Mutations in a minibinder designed against a GmrSD N-terminal domain

The target was a bacterial GmrSD restriction endonucleases N-terminal domain-containing protein.

Target sequence: MGLSQEIEKWRKEIQSDRLSMSIGELEGIYERNEINIHPKFQRVLRWTTSQKSKLIESILLRIPLPPIFVAQDSNGTWDVVDGAQRLGTIFEFLGILKDERGLVRPPLALEESTLLPSLAGCSFDTGETKFPLPERLDFRRSRLEAISELAA

Starting binder sequence: SSSDKLFELIARRAAYSASQNFKAKGKKNSDDFKKYLLDLFDFLQEKFGKKLSDEKIKEIIKEFQ

The predicted pose of the binder on its target:
Amino acid sequence: MGLSQEIEKWRKEIQSDRLSMSIGELEGIYERNEINIHPKFQRVLRWTTSQKSKLIESILLRIPLPPIFVAQDSNGTWDVVDGAQRLGTIFEFLGILKDERGLVRPPLALEESTLLPSLAGCSFDTGETKFPLPERLDFRRSRLEAISELAA
Amino acid sequence: SSSDKLFELIARRAAYSASQNFKAKGKKNSDDFKKYLLDLFDFLQEKFGKKLSDEKIKEIIKEFQ
């Protein structure tokens, strides 16, 4: 009946795998169809361009983000339970996000943000105003936390 | 059982995260939020091979709406 015993019991029952992954690694597993963000959940929660730009700003500034939460199936692929808008935004900015029909969406062009007004009109690597190579490398090397649970 | 309680915790964590996302959009108390949670719970039940009772589903939706 004690608190310590209750904590110990649930720590043994809750065996989540916590992973630190770079945006470059996430880009790769998305392109290989090893992570599913399930576009139908994104349709309902679609962020504005301003919200998406604030996320990109947070990544550039190393402001901590909540972990993404995934279900890992028996073949090792991931289904996103929480974080679909964050990942969708990252993939849209990278120019690799697919819609429900499997067509790649236009790359995200950023809006002015609170702390980085020079983001206005920037794209990752397309168009007239794009990130220079050092910023593209830095972005891909930025890390996100993932929490993985084995699915049935 | 312990695995049923763990599944309920997973569902509550996912619902909490969804509620924060809808709150940021000013849509926390909306039909879209309820529909999102119902779809989310169907997805989780399929993936984890577990069930939430209708009473539990209503409880969680009410808690985070």
């Amino acid at each position: 009946m004690g608190l310590s015993q209750e904590i110990e019991k649930w720590r043994k029952e809750i065996q989540s795998d916590r992973l630190s992954m770079s945006i470059g690694e996430l880009e790769g597993i998305y392109e290989r169809n090893e992570i599913n963000i399930h576009p139908k959940f994104q349709r309902v929660l679609r962020w504005t361009t301003s919200q998406k730009s604030k996320l990109i700003e947070s990544i550039l500034l190393r402001i901590p983000l909540p972990p993404i939460f995934v279900a890992q199936d028996s073949n090792g692929t991931w289904d996103v339970v929480d974080g679909a808008q964050r990942l969708g935004t990252i993939f849209e900015f990278l120019g690799i996000l697919k819609d429900e029909r499997g067509l790649v969406r236009p790359p995200l062009a950023l809006e002015e943000s609170t702390l980085l007004p020079s983001l206005a009109g920037c794209s990752f690597d397309t168009g007239e105003t794009k990130f220079p190579l050092p910023e593209r490398l830095d972005f891909r090397r930025s890390r996100l936390e993932a929490i993985s649970e084995l699915a049935a | 059982s312990s695995s049923d309680k763990l599944f309920e915790l997973i569902a509550r964590r996912a619902a909490y995260s969804a509620s924060q996302n809808f709150k940021a959009k000013g849509k926390k108390n909306s039909d879209d939020f309820k529909k999102y949670l119902l779809d989310l719970f169907d997805f989780l039940q399929e993936k984890f091979g577990k069930k939430l009772s209708d009473e539990k589903i209503k409880e969680i939706i009410k808690e985070f709406q």

All structures and outcomes described here were predicted by computation, and none was measured.

The first design introduced Ala14Glu, Lys25Gln and Phe48Tyr. Ala14 had grazed target Val81, Lys25 had touched target Leu45 and the Arg46 backbone, and Phe48 had packed against target Ala71, Glu149, Leu150 and Ala151. The mutations were predicted to destabilize the complex. No reliable pose emerged, though added polarity beside nonpolar surface may have been costly.

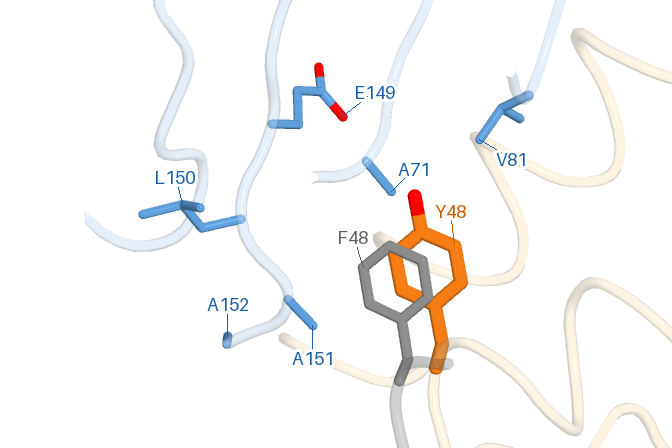
Phe48Tyr near target Ala71, Glu149, Leu150 and Ala151, with the old side chain gray, the new one orange and target residues blue. The close-ups each come from a single predicted structure, whose polar contacts are dashed; the description keeps to bonds found in a majority of the models.

Ala24Glu and Phe43Tyr were next made in the starting design, where Ala24 had no steady partner and Phe43 lay against target His38, Phe41 and Asp79. Predicted stability was essentially unchanged, and neither was kept. Tyr43 hydrogen-bonded to target His38 and Asp79, but the binder shifted and lost packing on target Phe69 and Val81, perhaps cancelling the gain.

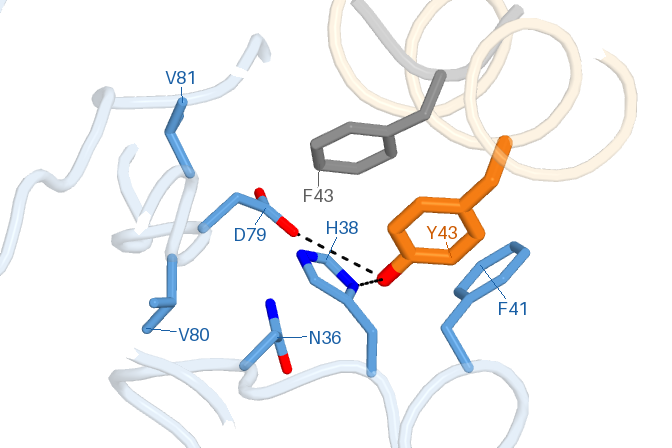
Phe43Tyr beside target His38, Phe41 and Asp79.

Lys25Glu and Phe43Leu replaced the lysine on target Leu45 and the same aromatic ring. This pair was predicted to stabilize the complex, giving the best design so far. Glu25 hydrogen-bonded to target Trp47 and Gln51, while Leu43 still packed on target His38 and Phe41. Binder Leu40 now reached target Val81, suggesting that the smaller leucine let the second helix settle closer.

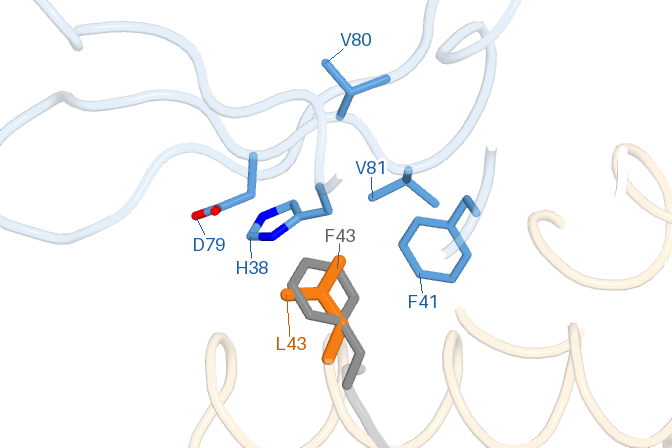
Phe43Leu beside target His38, Phe41 and Val81.

To this were added Ser2Glu, Lys5Leu and Asn21Ser. Ser2 had brushed target Lys9, Trp10 and Glu13, Lys5 had grazed target Trp10, and Asn21 had touched target Leu45 and hydrogen-bonded to Asp82. A large stabilization was predicted, and all three were carried forward. Glu2 formed a salt bridge with target Lys9, Ser21 hydrogen-bonded to target Asp82 and Arg86, and binder Ala14 and Ser17 met target Phe69. The first helix thus seemed better anchored at both ends, although no single mutation could be credited.

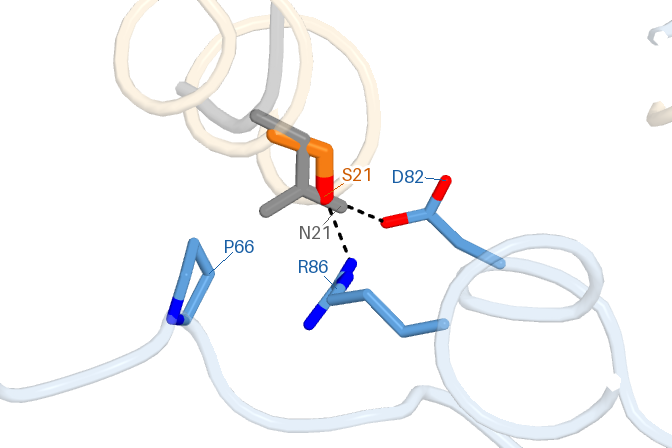
Asn21Ser near target Asp82 and Arg86, with the old binder laid onto the new pose.

Glu2Arg, Glu25Met and Lys47Arg altered the residues forming salt bridges with target Lys9, Arg86 and Asp79, respectively. They were predicted to destabilize the complex severely. In a shifted pose, Arg2 paired with target Glu13, Arg47 with target Asp73 and Asp79, and Met25 lay on target Leu45. The new pairs apparently could not repay the loss of both glutamate bridges and of Ala14's packing on target Phe69.

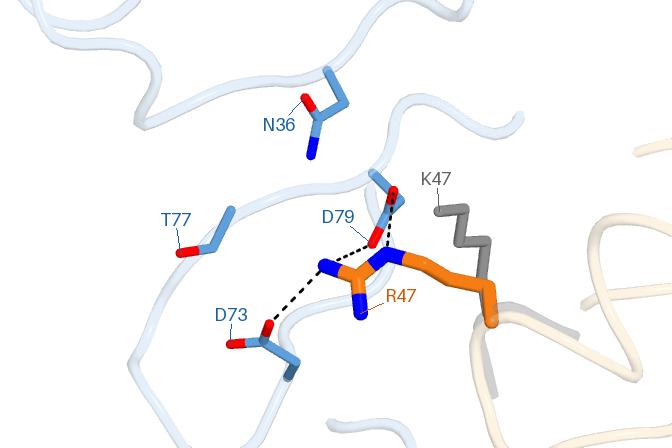
Lys47Arg near target Asp73 and Asp79, with the old binder laid onto the new pose.

Returning to the best design so far, the next design carried Arg13Met and Leu43Asp. Arg13 had engaged target Ser16, Phe69 and Glu149, and Leu43 had covered target His38, Phe41 and Val81. The predicted destabilization was large. The binder moved, placing Met13 on target Val81. Asp43 hydrogen-bonded to target Asn36 and His38 but approached Asp79, so charge repulsion probably compounded the lost packing and salt bridge.

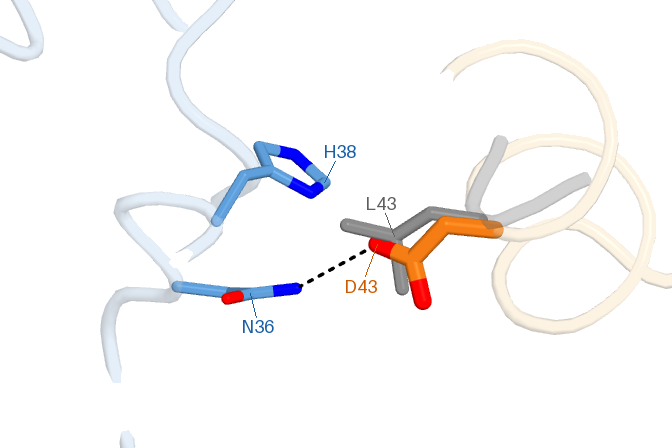
Leu43Asp near target Asn36 and His38, with the old binder laid onto the new pose.

Ile10Asn, Ser21Arg and Lys47Asn changed residues that had contacted target Glu149, the Asp82 and Arg86 pair, and Asp79, respectively. Together they were predicted to destabilize the complex greatly, and no trustworthy pose was found. Asparagine could not keep the salt bridge of Lys47, and an arginine at binder position 21 might have been repelled by target Arg86.

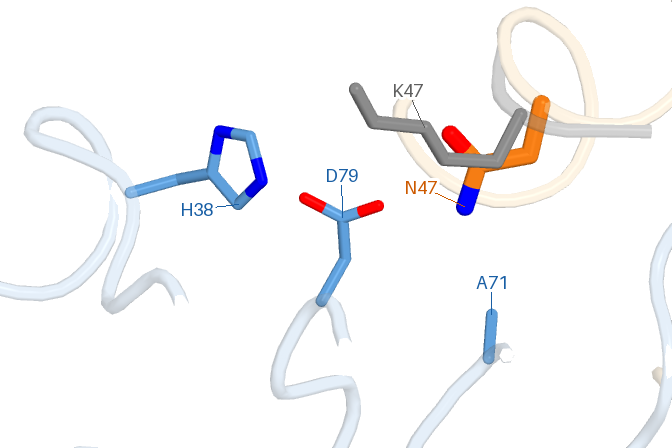
Lys47Asn near target Asp79, with the variant laid onto the earlier pose.

Another design combined Ser21Ala, Asp42Asn and Leu44Asp, at the sites of the serine's two hydrogen bonds, a salt bridge to target Lys40 and packing on target Val81. The complex was predicted to be far less stable. Without a dependable pose the cause remained uncertain, but the mutations removed a hydroxyl and an ion pair and put a charge where leucine had met valine.

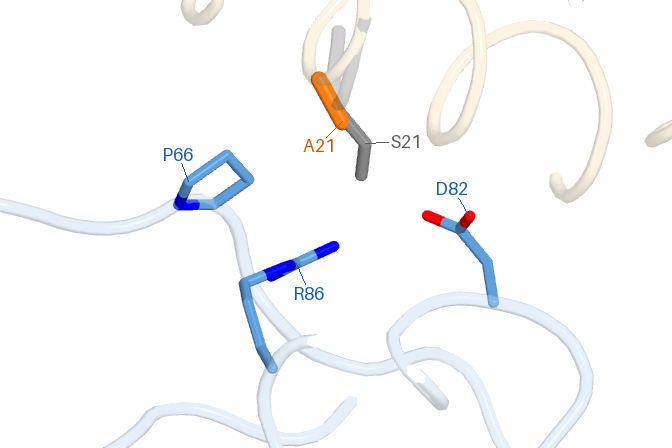
Ser21Ala near target Asp82 and Arg86, with the variant laid onto the earlier pose.

Lys27Ile, Leu40Arg and Leu43Val followed. Lys27, in a loop, had skimmed target Trp47, and both leucines had touched target Val81. The prediction showed no appreciable change in stability, so the best design so far stood. Arg40 packed on target Phe41 and Val81 and paired with Asp82, while Val43 kept target His38 and Phe41. Losses elsewhere, including Glu25's bridge to target Arg86, may have balanced these gains.

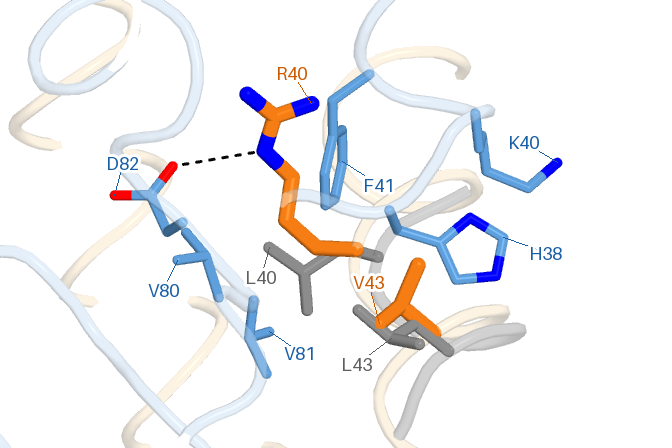
Leu40Arg and Leu43Val near target His38, Phe41, Val81 and Asp82.

Leu6Pro, Asp39Lys and Leu44Phe replaced residues resting on target Trp10 and Glu13, on Lys40 and Phe41, and on Val81, respectively. Marked destabilization was predicted. The pose shifted, Pro6 and Phe44 made only glancing contacts, and Lys39 kept only target Phe41. Proline probably disturbed the first helix, and the new lysine may have been repelled by target Lys40.

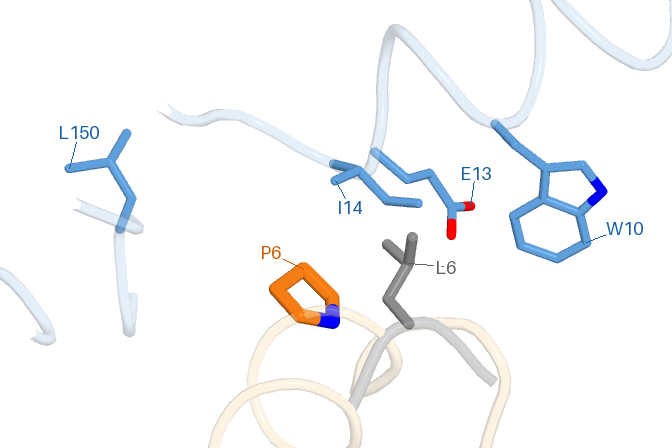
Leu6Pro near target Trp10, Glu13 and Leu150.

The next mutations were Ser17Val, Gln20Trp and Asp42Glu. Ser17 had packed on target Phe69 and hydrogen-bonded to Asp82, Gln20 had grazed target Pro66, and Asp42 had paired with target Lys40. The set was predicted to destabilize the complex. Glu42 kept the bridge, Trp20 covered target Pro66 and Pro67, and Val17 touched target Pro67 and Phe69. The extra packing seemingly did not compensate for the serine's lost hydrogen bond.

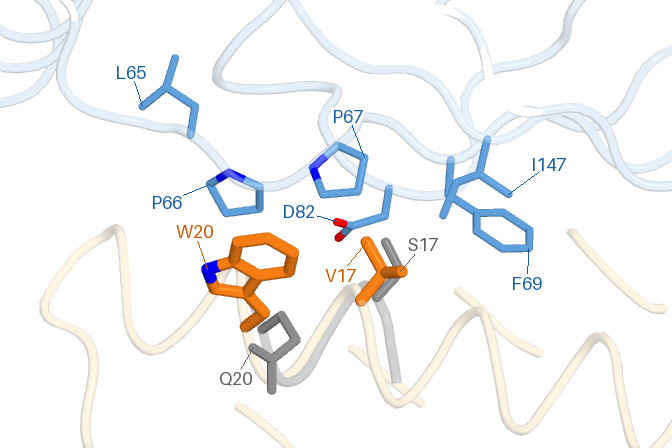
Ser17Val and Gln20Trp near target Pro66, Pro67, Phe69 and Asp82.

Leu5Val, Ala14Gln and Leu43Arg changed a light contact with target Trp10, the packing on target Phe69, and the cover over target His38, Phe41 and Val81. They were predicted to destabilize the complex strongly, leaving no credible pose. As in the first design, a longer polar residue may not have fitted at binder position 14, and Arg43 brought charge to a largely nonpolar patch.

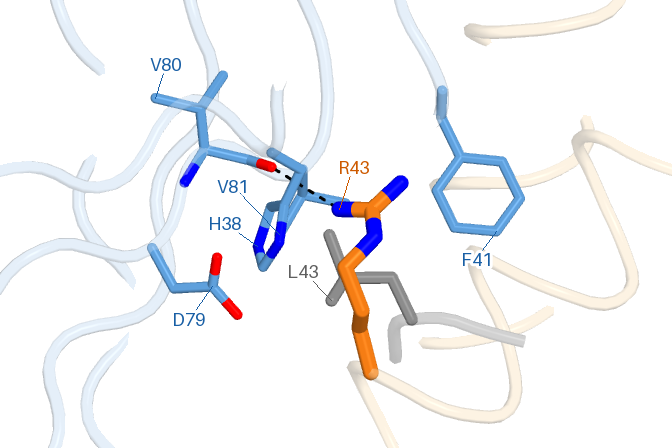
Leu43Arg near target His38, Phe41 and Val81.

Ser17Val was then paired with Leu40Trp, replacing the hydrogen-bond partner of target Asp82 and a leucine on target Val81. Predicted stability fell sharply, and the binder could not be placed reliably. Because the earlier Val17 design had retained a pose, the rigid bulk of tryptophan was a plausible further burden, though the accompanying mutations differed.

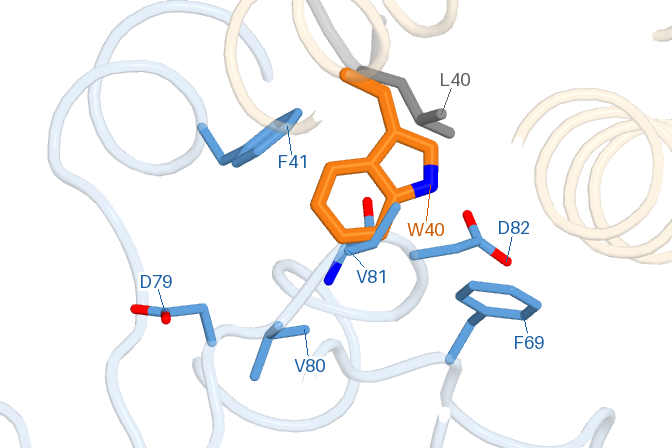
Leu40Trp near target Phe41, Val81 and Asp82, with the variant laid onto the earlier pose.

Leu6His, Ser17Asn and Leu43Phe altered the contacts with target Trp10 and Glu13, with Phe69 and Asp82, and with His38, Phe41 and Val81. This design was predicted to destabilize the complex substantially. His6 hydrogen-bonded to target Glu149, Asn17 merely packed on target Asp82, and Phe43 lay against target Pro39, Phe41 and Asp79. The larger side chains may have driven the accompanying shift, which broke both hydrogen bonds of binder Ser21.

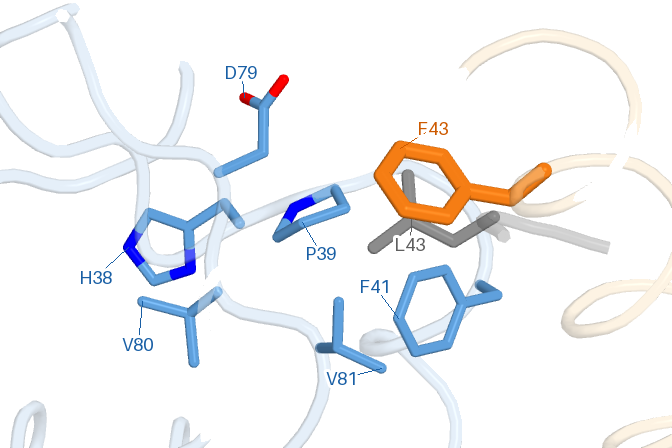
Leu43Phe near target Pro39, Phe41 and Asp79.

Glu2Gln and Asp39Glu concerned a residue paired with target Lys9 and another packed on target Lys40 and Phe41. The prediction was a large destabilization. Gln2 retained only its packing on target Trp10, whereas Glu39 gained a bridge to target Lys40. The charge at binder position 2 may therefore have mattered, although Glu25 also lost target Arg86, and the contacts did not fully explain so large an effect.

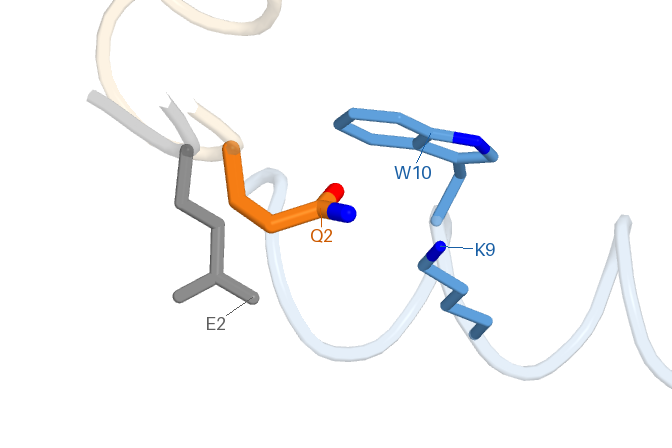
Glu2Gln near target Lys9 and Trp10.

Leu6Lys, Leu40Val and Asp42Glu changed the leucine on target Trp10 and Glu13, the leucine on target Val81 and the partner of target Lys40. They were predicted to stabilize the complex, and this became the best design so far. Lys6 formed a salt bridge with target Glu13, Val40 packed on target Phe41 and Val81, and Glu42 kept its bridge. Binder Leu9 and Arg13 gained contacts with target Trp10 and Ile14, respectively. Better charge matching and snugger packing probably both contributed.

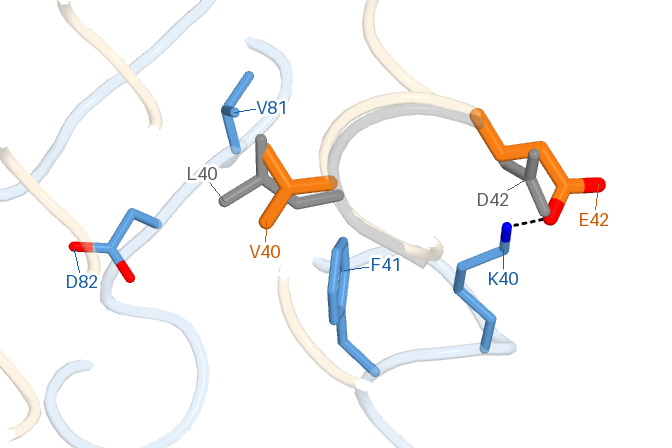
Leu40Val and Asp42Glu near target Lys40, Phe41 and Val81.

That design received Leu5Trp, Arg13Tyr and Ala24His. Leu5 had rested on target Trp10 and Ala24 on target Pro66, while Arg13 had engaged target Ile14, Ser16, Phe69 and Glu149. A pronounced destabilization was predicted. Trp5 stayed on target Trp10, His24 had no steady partner, and Tyr13 packed on target Phe69 and Ile147. Like methionine earlier, tyrosine lost the arginine's hydrogen bonding and salt bridge, a likely cost.

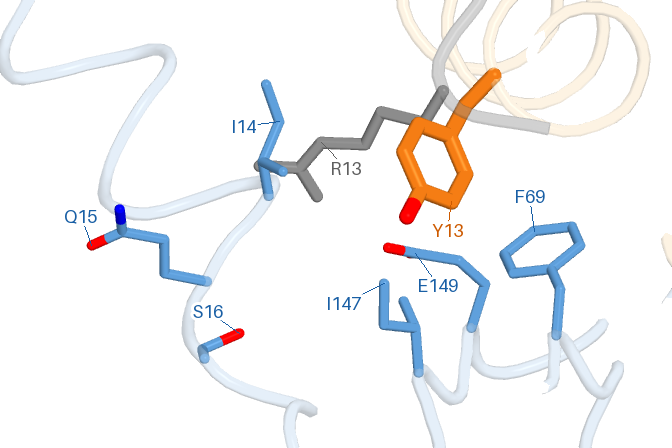
Arg13Tyr near target Ser16, Phe69, Ile147 and Glu149.

The best design overall therefore carried Ser2Glu, Lys5Leu, Leu6Lys, Asn21Ser, Lys25Glu, Leu40Val, Asp42Glu and Phe43Leu. Its interface was modelled with confidence, and its complex was predicted to be far more stable than the starting one.

Final binder sequence: SESDLKFELIARRAAYSASQSFKAEGKKNSDDFKKYLLDVFELLQEKFGKKLSDEKIKEIIKEFQ

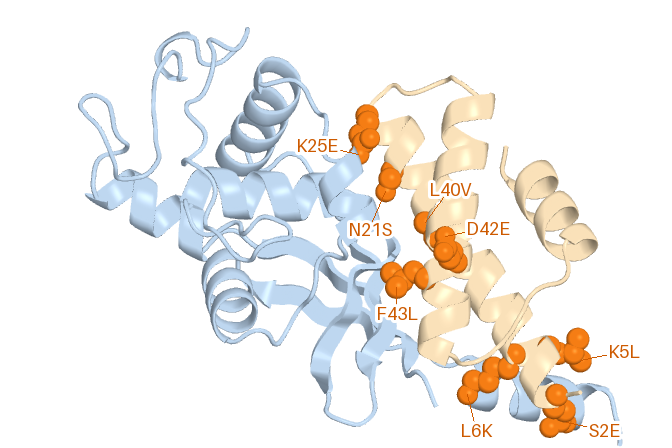
The final complex, with the target pale blue, the binder pale orange and side chains differing from the start as orange spheres.

Although mutations were always tested in groups, the predictions favored a consistent chemistry. Along the binder's first helix, they favored Glu2, Lys6, Arg13 and Glu25 opposite the complementary charges of target Lys9, Glu13, Glu149 and Arg86. Between these, Leu5 and Leu9 covered target Trp10, the small Ala14 fitted against target Phe69, and serines at 17 and 21 hydrogen-bonded to target Asp82.

On the second helix, the predictions favored modest aliphatic side chains at 40, 43 and 44 over target His38, Phe41 and Val81, although a flexible arginine was tolerated at 40. An acid at 42 and a lysine at 47 paired with target Lys40 and Asp79, and Phe48 packed around target Ala71 and Leu150. The predictions disfavored designs with proline in the first helix, longer polar residues at 14, tryptophan at 40, charge at 43 or 44, or replacement of Glu2, Arg13, Ser17, Ser21 or Lys47.